Side-chain changes in a minibinder directed at an iron-sulfur cluster carrier protein

The starting design is a 76-residue minibinder of four helices that lays its third helix, and the acidic loop preceding it, against an iron-sulfur cluster carrier protein. All complexes described here are computer models, and the binding outcomes drawn from them are predictions rather than measurements.

Target sequence: MAETITADMIIHDVVTRHPATVKVFHGHGLPCTACAVGSRESIAGGARTHRFAPEKLDILIKDLNAAANGQPTSVAPKKAPVGRGVPLQMSTASPDRKIKQVIAVMSGKGGVGKSLVTGLLAVSLRRQGMRVGILDGDITGPSIARMFGTRGQPNKSVSGGIDPLSSRGGIKVMSMNMFLENESDPVVWRGPMISSALKQFYSDVDWGELDYLLVDLPPGTSDAPMTVMQSLPVDGIIIVSSPQMLATMVVMKCINMVRQLKGIIVGVVENMAYFQTPEGERYEIFGPSNGTELVNMTGAPLLAQLPIDPALTTLCDAGRVEEYHAEAYDLLAGNFINTLKIKRASALRTCGSSRCPSKSR

Starting binder sequence: SLLDKIIREVRSLMDDENNDEKIREIMRFLREKLGDDDDDDDDDDYDPQAQLAFIRFRAILLDDDEKEELLKFIQQ

In silico complex, binder last:
Amino acid sequence: MAETITADMIIHDVVTRHPATVKVFHGHGLPCTACAVGSRESIAGGARTHRFAPEKLDILIKDLNAAANGQPTSVAPKKAPVGRGVPLQMSTASPDRKIKQVIAVMSGKGGVGKSLVTGLLAVSLRRQGMRVGILDGDITGPSIARMFGTRGQPNKSVSGGIDPLSSRGGIKVMSMNMFLENESDPVVWRGPMISSALKQFYSDVDWGELDYLLVDLPPGTSDAPMTVMQSLPVDGIIIVSSPQMLATMVVMKCINMVRQLKGIIVGVVENMAYFQTPEGERYEIFGPSNGTELVNMTGAPLLAQLPIDPALTTLCDAGRVEEYHAEAYDLLAGNFINTLKIKRASALRTCGSSRCPSKSR
Amino acid sequence: SLLDKIIREVRSLMDDENNDEKIREIMRFLREKLGDDDDDDDDDDYDPQAQLAFIRFRAILLDDDEKEELLKFIQQ
Repeated sequence: MAETITADMIIHDVVTRHPATVKVFHGHGLPCTACAVGSRESIAGGARTHRFAPEKLDILIKDLNAAANGQPTSVAPKKAPVGRGVPLQMSTASPDRKIKQVIAVMSGKGGVGKSLVTGLLAVSLRRQGMRVGILDGDITGPSIARMFGTRGQPNKSVSGGIDPLSSRGGIKVMSMNMFLENESDPVVWRGPMISSALKQFYSDVDWGELDYLLVDLPPGTSDAPMTVMQSLPVDGIIIVSSPQMLATMVVMKCINMVRQLKGIIVGVVENMAYFQTPEGERYEIFGPSNGTELVNMTGAPLLAQLPIDPALTTLCDAGRVEEYHAEAYDLLAGNFINTLKIKRASALRTCGSSRCPSKSR
Repeated sequence: SLLDKIIREVRSLMDDENNDEKIREIMRFLREKLGDDDDDDDDDDYDPQAQLAFIRFRAILLDDDEKEELLKFIQQ
């Protein structure tokens, strides 16, 4: 028998244990609390903030439990097929997914190697024994599916969702581009399409148990990455940048956007910070790397400074990114794990004082 | 397969700009069947290849009865 959801449970915990409940919260008018980055608000707290009548809260709780058990809900008549031929038991696939940490990866502009950093962070986490998935929402960058050699189109799972593709190393991958007829054709995806697809992939892909789901956001600080972060239960954000002249200002724009969402910034990654020769000599080809300035100006931890490595282009083109080794990426993974632990512990102490992220109310 | 038939029919519709309203109706049908809570977009500006991919991944989630219903809807 599935877990019973009660009003005192934390919204974020409910949606991570039962991804199908994301749509229920949105349908009841609680998208800001259900998908808010780093939110630790209870269901009762969110209902109170949005001035739910007691009857509306009761309906919400019933719908959440129905969705967690794969049953039709009163708010989502679109999930109940017209002319019903689907037994309630056939919709149980979604409630069993367990994703412990959802990490968004963003950048203020394209061309900083965000998708590559996302992929290599996943590889480094996987080497440490973590269960890792990648949800690729950046169709303008290098294809994560191609980097990992995950070919083919996803199929319907036995349990009624969609099976993600798996890399040779066991990383689960889902990308909007996996459904294109021709991967090489230029395709324009509009922001609402991207956010709708990513929300659905979070809820309806059979990810299994994951320690981390890395979400490679659309680049920039426009409405598209913001909407995605509002639609998914993001636990932390990594900002990827480069040593270009305006990079610090672009990083500040990302940080300000995340702060508006009351999200948790894990830290900043400076990619393309140096070229390293086989002999260990470092050259700052794209200008001076300024990790201290980034930290001072932004107030965000610097998780890593990553090299330019020509071997990566060859490996990625061959779908062999998992064969890449560099100490810098092991350091990135270690710093990411430790910093996220610290930031999560701080967030929990705030909630433990009966002050959730919405405590300013 | 039913999915393959659906995709062939949608692709055929997309070859003719006169069918843009039908494509929007197919997108709406899928949105309603799958319980998507917020996307009532007018997608006249959407890339046809993106639309086809979007239809494909959503149609995968339908069971066989729902796929048959969609196919009938497409064919009128």

Residue numbers up to 76 refer here to the binder, and higher numbers to the target. Along helix 3, A50, A53, F54 and F57 cover a hydrophobic target surface formed by F179, L180, W189, M193, A197 and F201, while I60 and L61 reach toward the target's K156 and I162. The binder's R11 and R56 form salt bridges with E181. In the acidic loop, D37 and D38 pair with the target's K199, and D47 hydrogen-bonds to the backbone of V188. Each mutant is built on, and compared with, the best design so far, called the baseline.

With Q51L and L61I, the predicted affinity of the binder for the target falls. L51 rests on the target's M193, which the glutamine only grazed, while I61 keeps G161, I162 and D204 but loses Q200. The salt bridge from R56 to E181 also disappears, and I60 shifts from F179 toward N155 and I162. These losses may outweigh the new contacts, though neither substitution can be blamed alone.

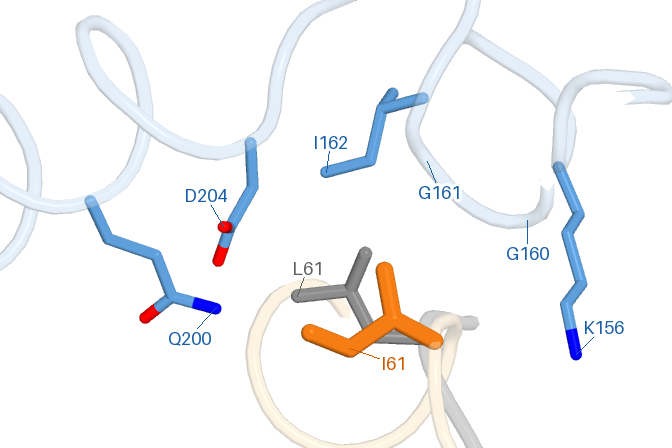
L61I, with the old side chain in gray, the new one in orange and target residues including I162, Q200 and D204 in blue. Only one of the repeated predictions is pictured each time, with dashes for its possible hydrogen bonds; only those that persist from model to model count as bonds in the text.

Introducing E17P, F57A, R58M and I60M raises the binder's predicted affinity. M60 retains K156 and F179, extends to P154, N155 and I162, and forms a backbone hydrogen bond to K156, suggesting that a flexible, unbranched side chain suits this target loop. A57 still meets F179 and F201 but gives up A197 and Q200. M58 trades hydrogen bonds to S196 and Q200 for packing against Q200, and P17 makes no lasting contact. Elsewhere, L34 engages Q200 and D36 pairs with K199. All four substitutions enter the baseline.

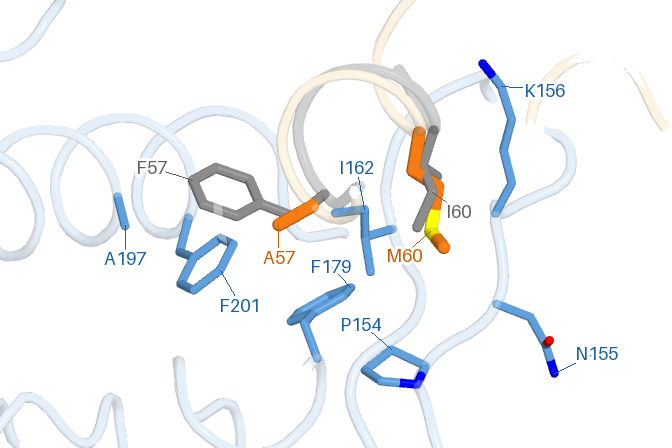
I60M and F57A beside target residues including P154, K156, I162, F179 and F201.

The D45G, Y46V, Q49E and M60R mutant's affinity is predicted to sink far below the baseline. No reliable arrangement of the complex emerges, so only the former contacts can be interpreted. D45 paired with the target's R190, Y46 lay against R190 and M193, and M60 lined the loop around K156. Disturbing these together is plausibly costly, as is placing a glutamate where Q49 met the acidic D185.

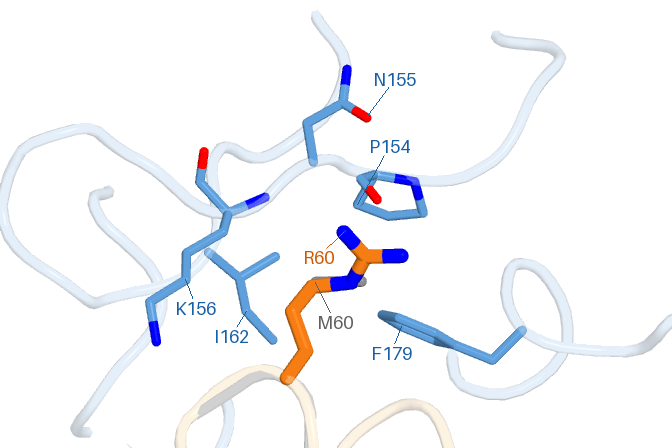
M60R, laid onto the earlier design's pose, with target residues P154, N155, K156, I162 and F179.

With R31Q and L61Y, predicted affinity falls steeply, and the binder's placement is again uncertain. R31 only brushed the target's S196, whereas L61 sat among G161, I162 and D204. Tyrosine may be too bulky for that site, although it is not tested alone.

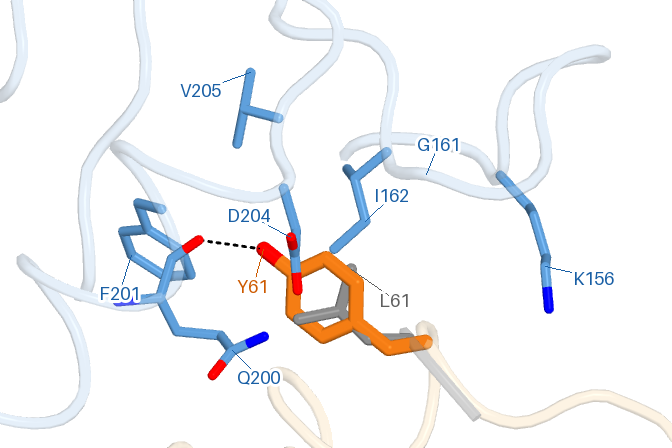
L61Y among target residues including G161, I162, Q200 and D204.

Introducing D36E, Y46R, A50K and M58L greatly lowers the modeled affinity. E36 preserves the bonds to S196 and K199, but R46 loses the tyrosine's contacts with R190 and M193, perhaps because R190 repels it, and L58 hardly reaches Q200. K50 hydrogen-bonds to the target's V188 backbone, while D47 loses that same bond and its contact with V187. The long lysine appears to displace an existing interaction from a position where alanine fitted.

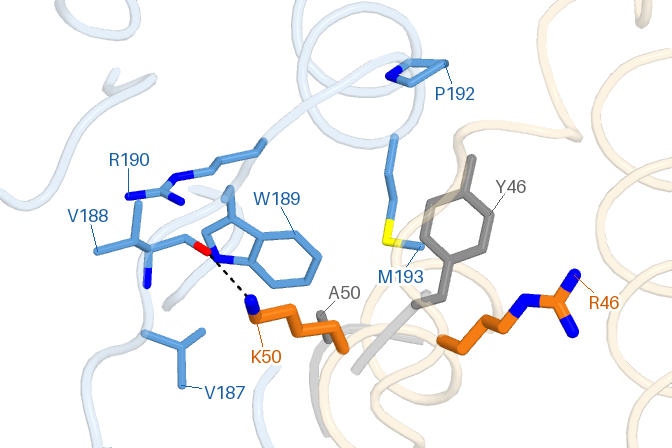
A50K and Y46R near target residues including V188, W189, R190 and M193.

The L34H, Y46Q, A50M and R56Y mutant's computed affinity probably lies far below the baseline, and its model is too uncertain to supply new contacts. Tyrosine cannot reproduce the salt bridge from R56 to the target's E181, and methionine may crowd W189 and M193. The contacts of L34 with Q200 and of Y46 with R190 are also at risk, so no single cause stands out.

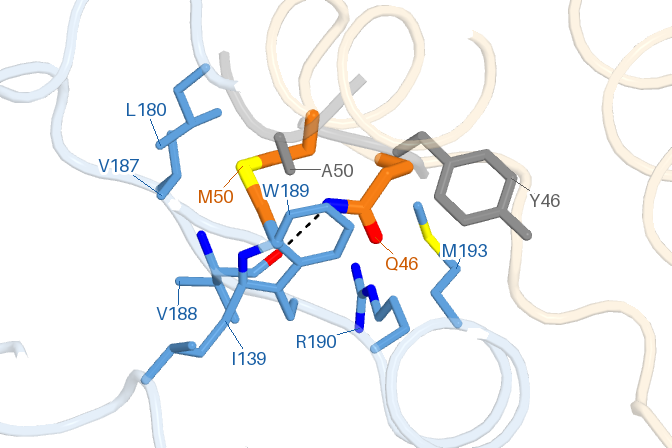
A50M and Y46Q with target residues including L180, W189, R190 and M193.

With D41F and L61I, predicted affinity rises. D41 had no stable partner in the baseline, whereas F41 lies across the target's P192, M193 and S196, a largely nonpolar patch that should suit a ring better than a carboxylate. I61 loses G161, keeps I162 and D204, and adds a backbone hydrogen bond to K156. Since L61I earlier accompanied a decline, F41 is the more plausible contributor, but the background has also changed. Both are carried forward.

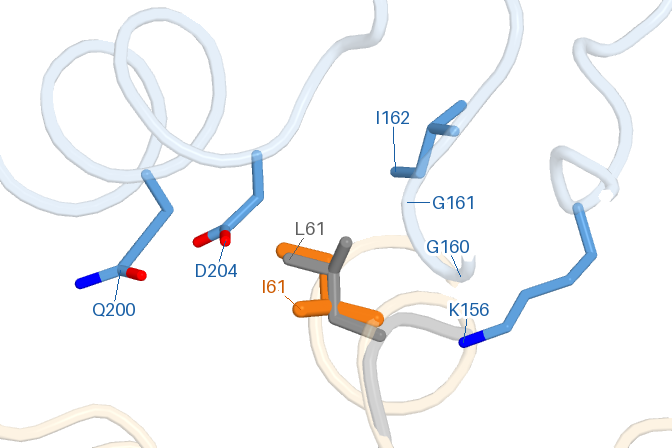
L61I beside target residues including K156, G161, I162 and D204.

Introducing M27D and D47P lowers the expected affinity. Position 27 loses only a marginal contact with the target's M193. Proline, however, cannot replace the hydrogen bond from D47 to the V188 backbone and scarcely reaches that residue, while both it and Q49 lose contact with V187. The aspartate probably helps fasten the start of helix 3 to this target loop.

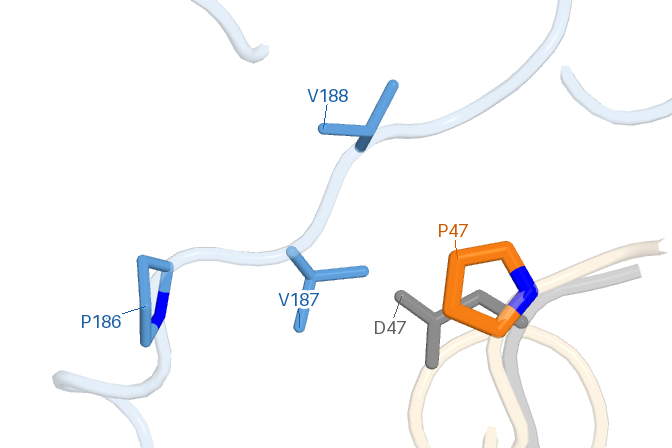
D47P next to target residues P186, V187 and V188.

The A50P, F54K, I61V and L62M mutant's affinity is expected to drop far below the baseline. The binder cannot be placed dependably, which leaves only chemical inference. Proline may distort helix 3 where A50 met the target's W189 and M193, and lysine puts a charge where F54 covered M193, S196 and A197. The other two substitutions are milder, though both affect residues whose backbones bonded to K156.

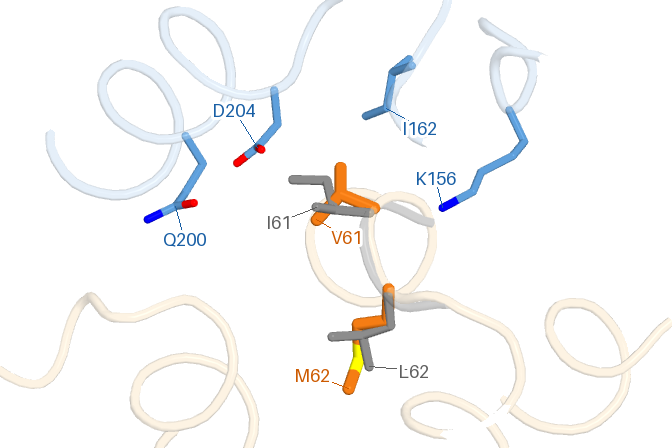
I61V and L62M, laid onto the earlier design's pose, with target residues K156, I162, Q200 and D204.

With D20R, Y46P and Q49R, predicted affinity stays about where it was, and the baseline is retained. Position 20 remains out of contact, and R49 meets the target's D185 and V187 as the glutamine did, without forming a salt bridge. P46 loses R190 and M193, and A50 loses M193. Y46 thus appears dispensable in this background, which cautions against blaming earlier declines on its replacement alone.

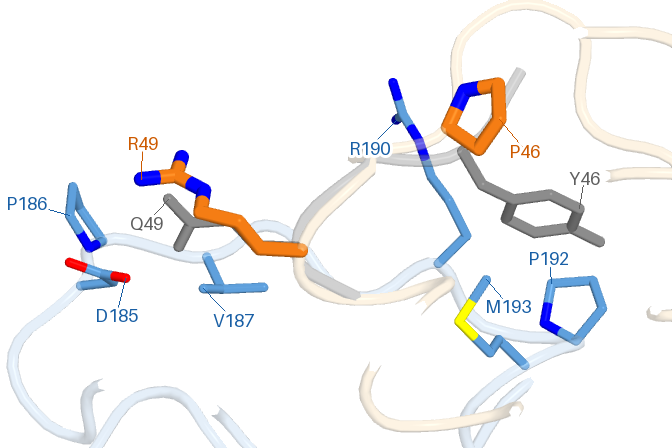
Q49R and Y46P near target residues including D185, V187, R190 and M193.

Introducing D37P, D63S and Q75N leaves the modeled affinity essentially unchanged. P37 gains a contact with the target's P77, and the backbone of D45 bonds to R190, with no evident net benefit. S63 only skims K156, as the aspartate did, and position 75 stays off the interface. The baseline does not change.

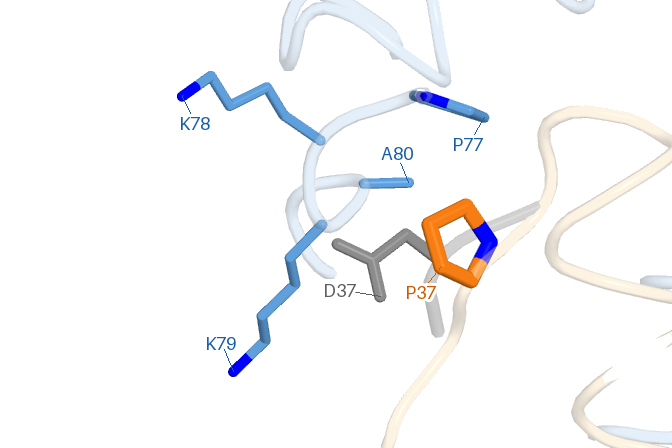
D37P, with the old binder laid onto the new pose, beside target residues P77, K78, K79 and A80.

The G35A, Q49R and M58K mutant's predicted affinity probably sinks below the baseline. A35 makes no stable contact, and R49 behaves as it did when tolerated earlier. K58 keeps the target's Q200 and hydrogen-bonds to S196 but leaves A197. Meanwhile, packing is lost between L34 and Q200, A50 and M193, and F54 and A197. The new polar bond may not compensate for this looser fit, although losing the loop's flexible glycine could also matter.

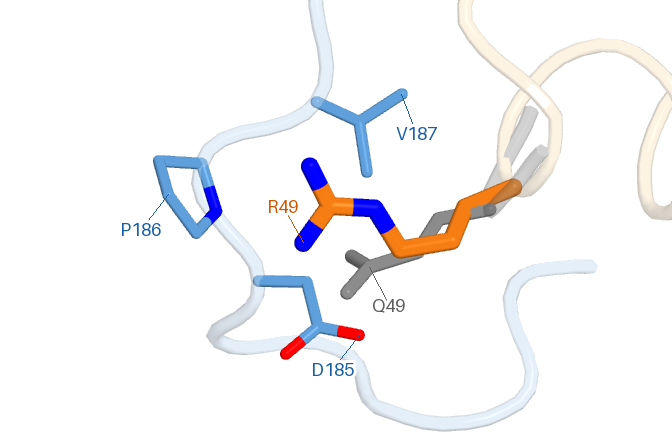
Q49R with target residues D185, P186 and V187.

With M27V, F54Y and M60R, computed affinity falls. V27 remains marginal, and Y54 keeps the phenylalanine's contacts while adding a hydrogen bond to the target's S196. R60 bonds to Q153 and the P154 backbone and still meets F179, but lacks the methionine's close fit against P154, N155, K156 and I162. Because polar groups must shed water to pair, their new bonds may be worth less than the packing they replace.

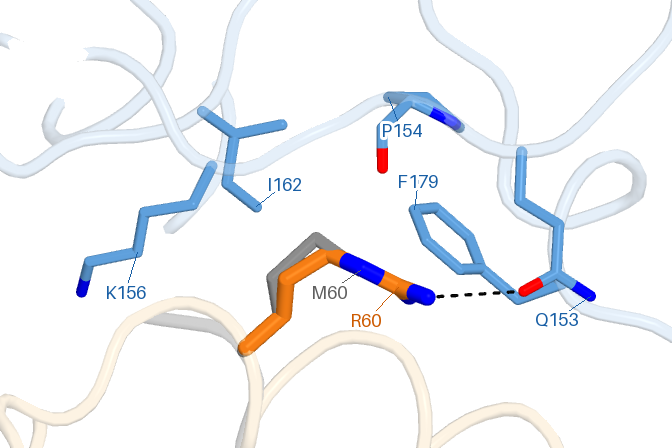
M60R, with the old binder laid onto the new pose, among target residues Q153, P154, K156, I162 and F179.

Introducing L34A, F41I, Q51R and F54A sharply lowers the predicted affinity. None of the new side chains holds a lasting contact, whereas F41 and F54 together covered the target's P192, M193, S196 and A197, and L34 engaged Q200. M58 also leaves Q200, and M60 loses its backbone bond to K156. Stripping so much nonpolar cover from one target helix is the likely explanation.

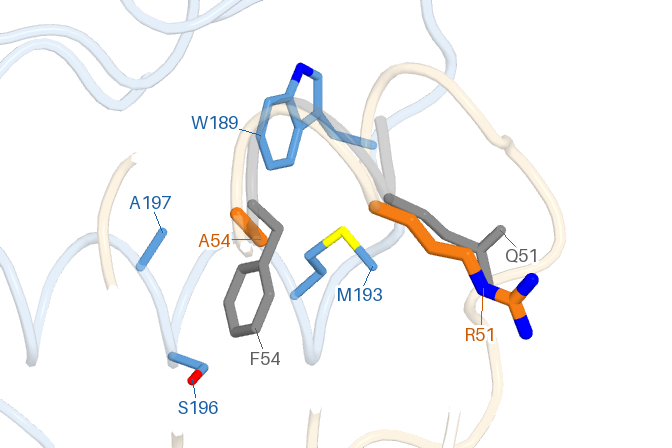
F54A and Q51R opposite target residues W189, M193, S196 and A197.

The A57Q and D63L mutant's affinity is predicted to fall far below the baseline, with no trustworthy binding geometry. D63 was peripheral, but A57 faced the target's F179 and F201. As the starting design accommodated phenylalanine here, glutamine's polarity may matter more than its size, though a contribution from L63 cannot be excluded.

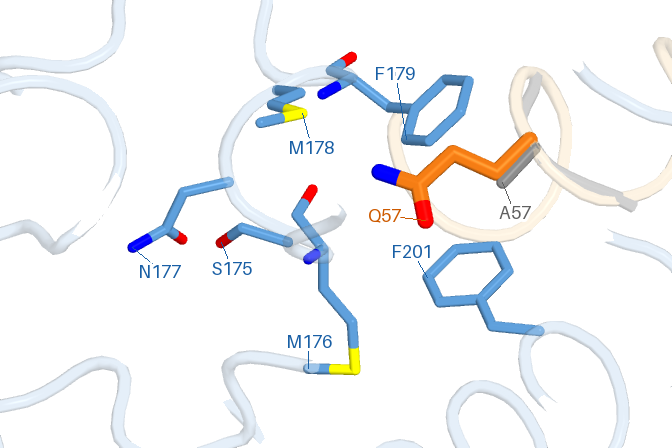
A57Q, laid onto the earlier design's pose, with target residues including M176, F179 and F201.

With D44Y, D63S and Q75N, predicted affinity rises. Y44 settles against the target's R190 and P192, which the aspartate hardly reached, and an aromatic ring is well suited to lying along arginine and proline. G35 gains a backbone hydrogen bond to K79, while A50 loses M193 and A53 loses W189. S63 and N75 have no stable contacts and appeared earlier in a neutral mutant, which points to Y44 without strictly isolating it. All three join the baseline.

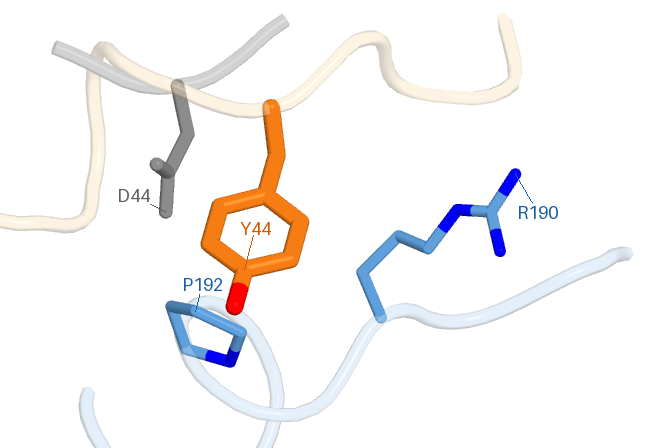
D44Y beside target residues R190 and P192.

Introducing L34T, Y46V and A53E greatly lowers the expected affinity and leaves the binder's position unresolved. A53 sat against the target's F179 and L180, where glutamate would bring bulk and a negative charge close to E181. This may be the main cost, although replacing L34 also threatens its hold on Q200, and V46 lacks the ring that met R190 and M193.

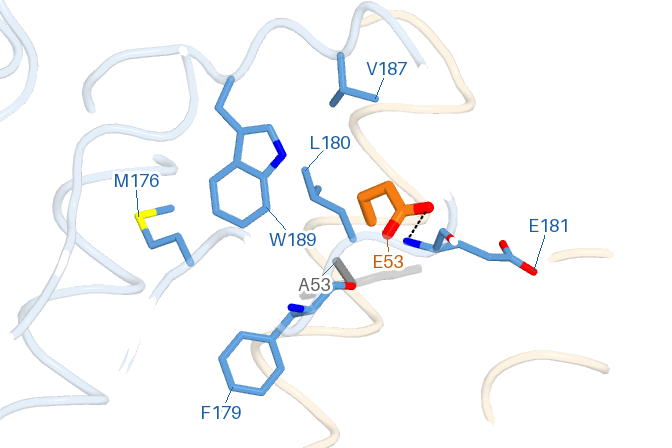
A53E among target residues including F179, L180, E181 and W189.

The best design overall therefore carries E17P, D41F, D44Y, F57A, R58M, I60M, L61I, D63S and Q75N. It is predicted to bind far better than the starting design, and its interface is modeled with confidence.

Final binder sequence: SLLDKIIREVRSLMDDPNNDEKIREIMRFLREKLGDDDDDFDDYDYDPQAQLAFIRAMAMILSDDEKEELLKFINQ

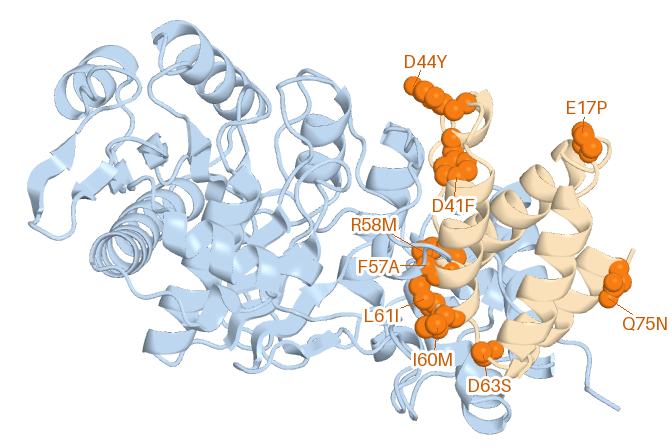
The whole final complex, with the target in pale blue, the binder in pale orange and side chains that differ from the start as orange spheres.

The predictions favor a binder whose third helix presents a largely nonpolar face. Alanines at 50, 53 and 57 fit against the target's W189, F179, L180 and F201, while F54 covers M193 and A197, and L34 and M58 meet Q200. Methionine at 60 follows the target loop around K156, with isoleucine or leucine at 61 beside I162. In the binder's loop, aromatic rings at 41 and 44 extend the interface over R190, P192 and M193. Polar anchors surround this core, with D36 bonding to K199, D47 to the V188 backbone, and R11 and R56 to E181.

Because the substitutions come in groups, these preferences remain inferences. Within that limit, the predictions disfavor charged or polar side chains at binder positions 50, 53, 54, 57 and 60, proline at 47 or 50, a large ring at 61, and exchanges of broad nonpolar contact for additional hydrogen bonds.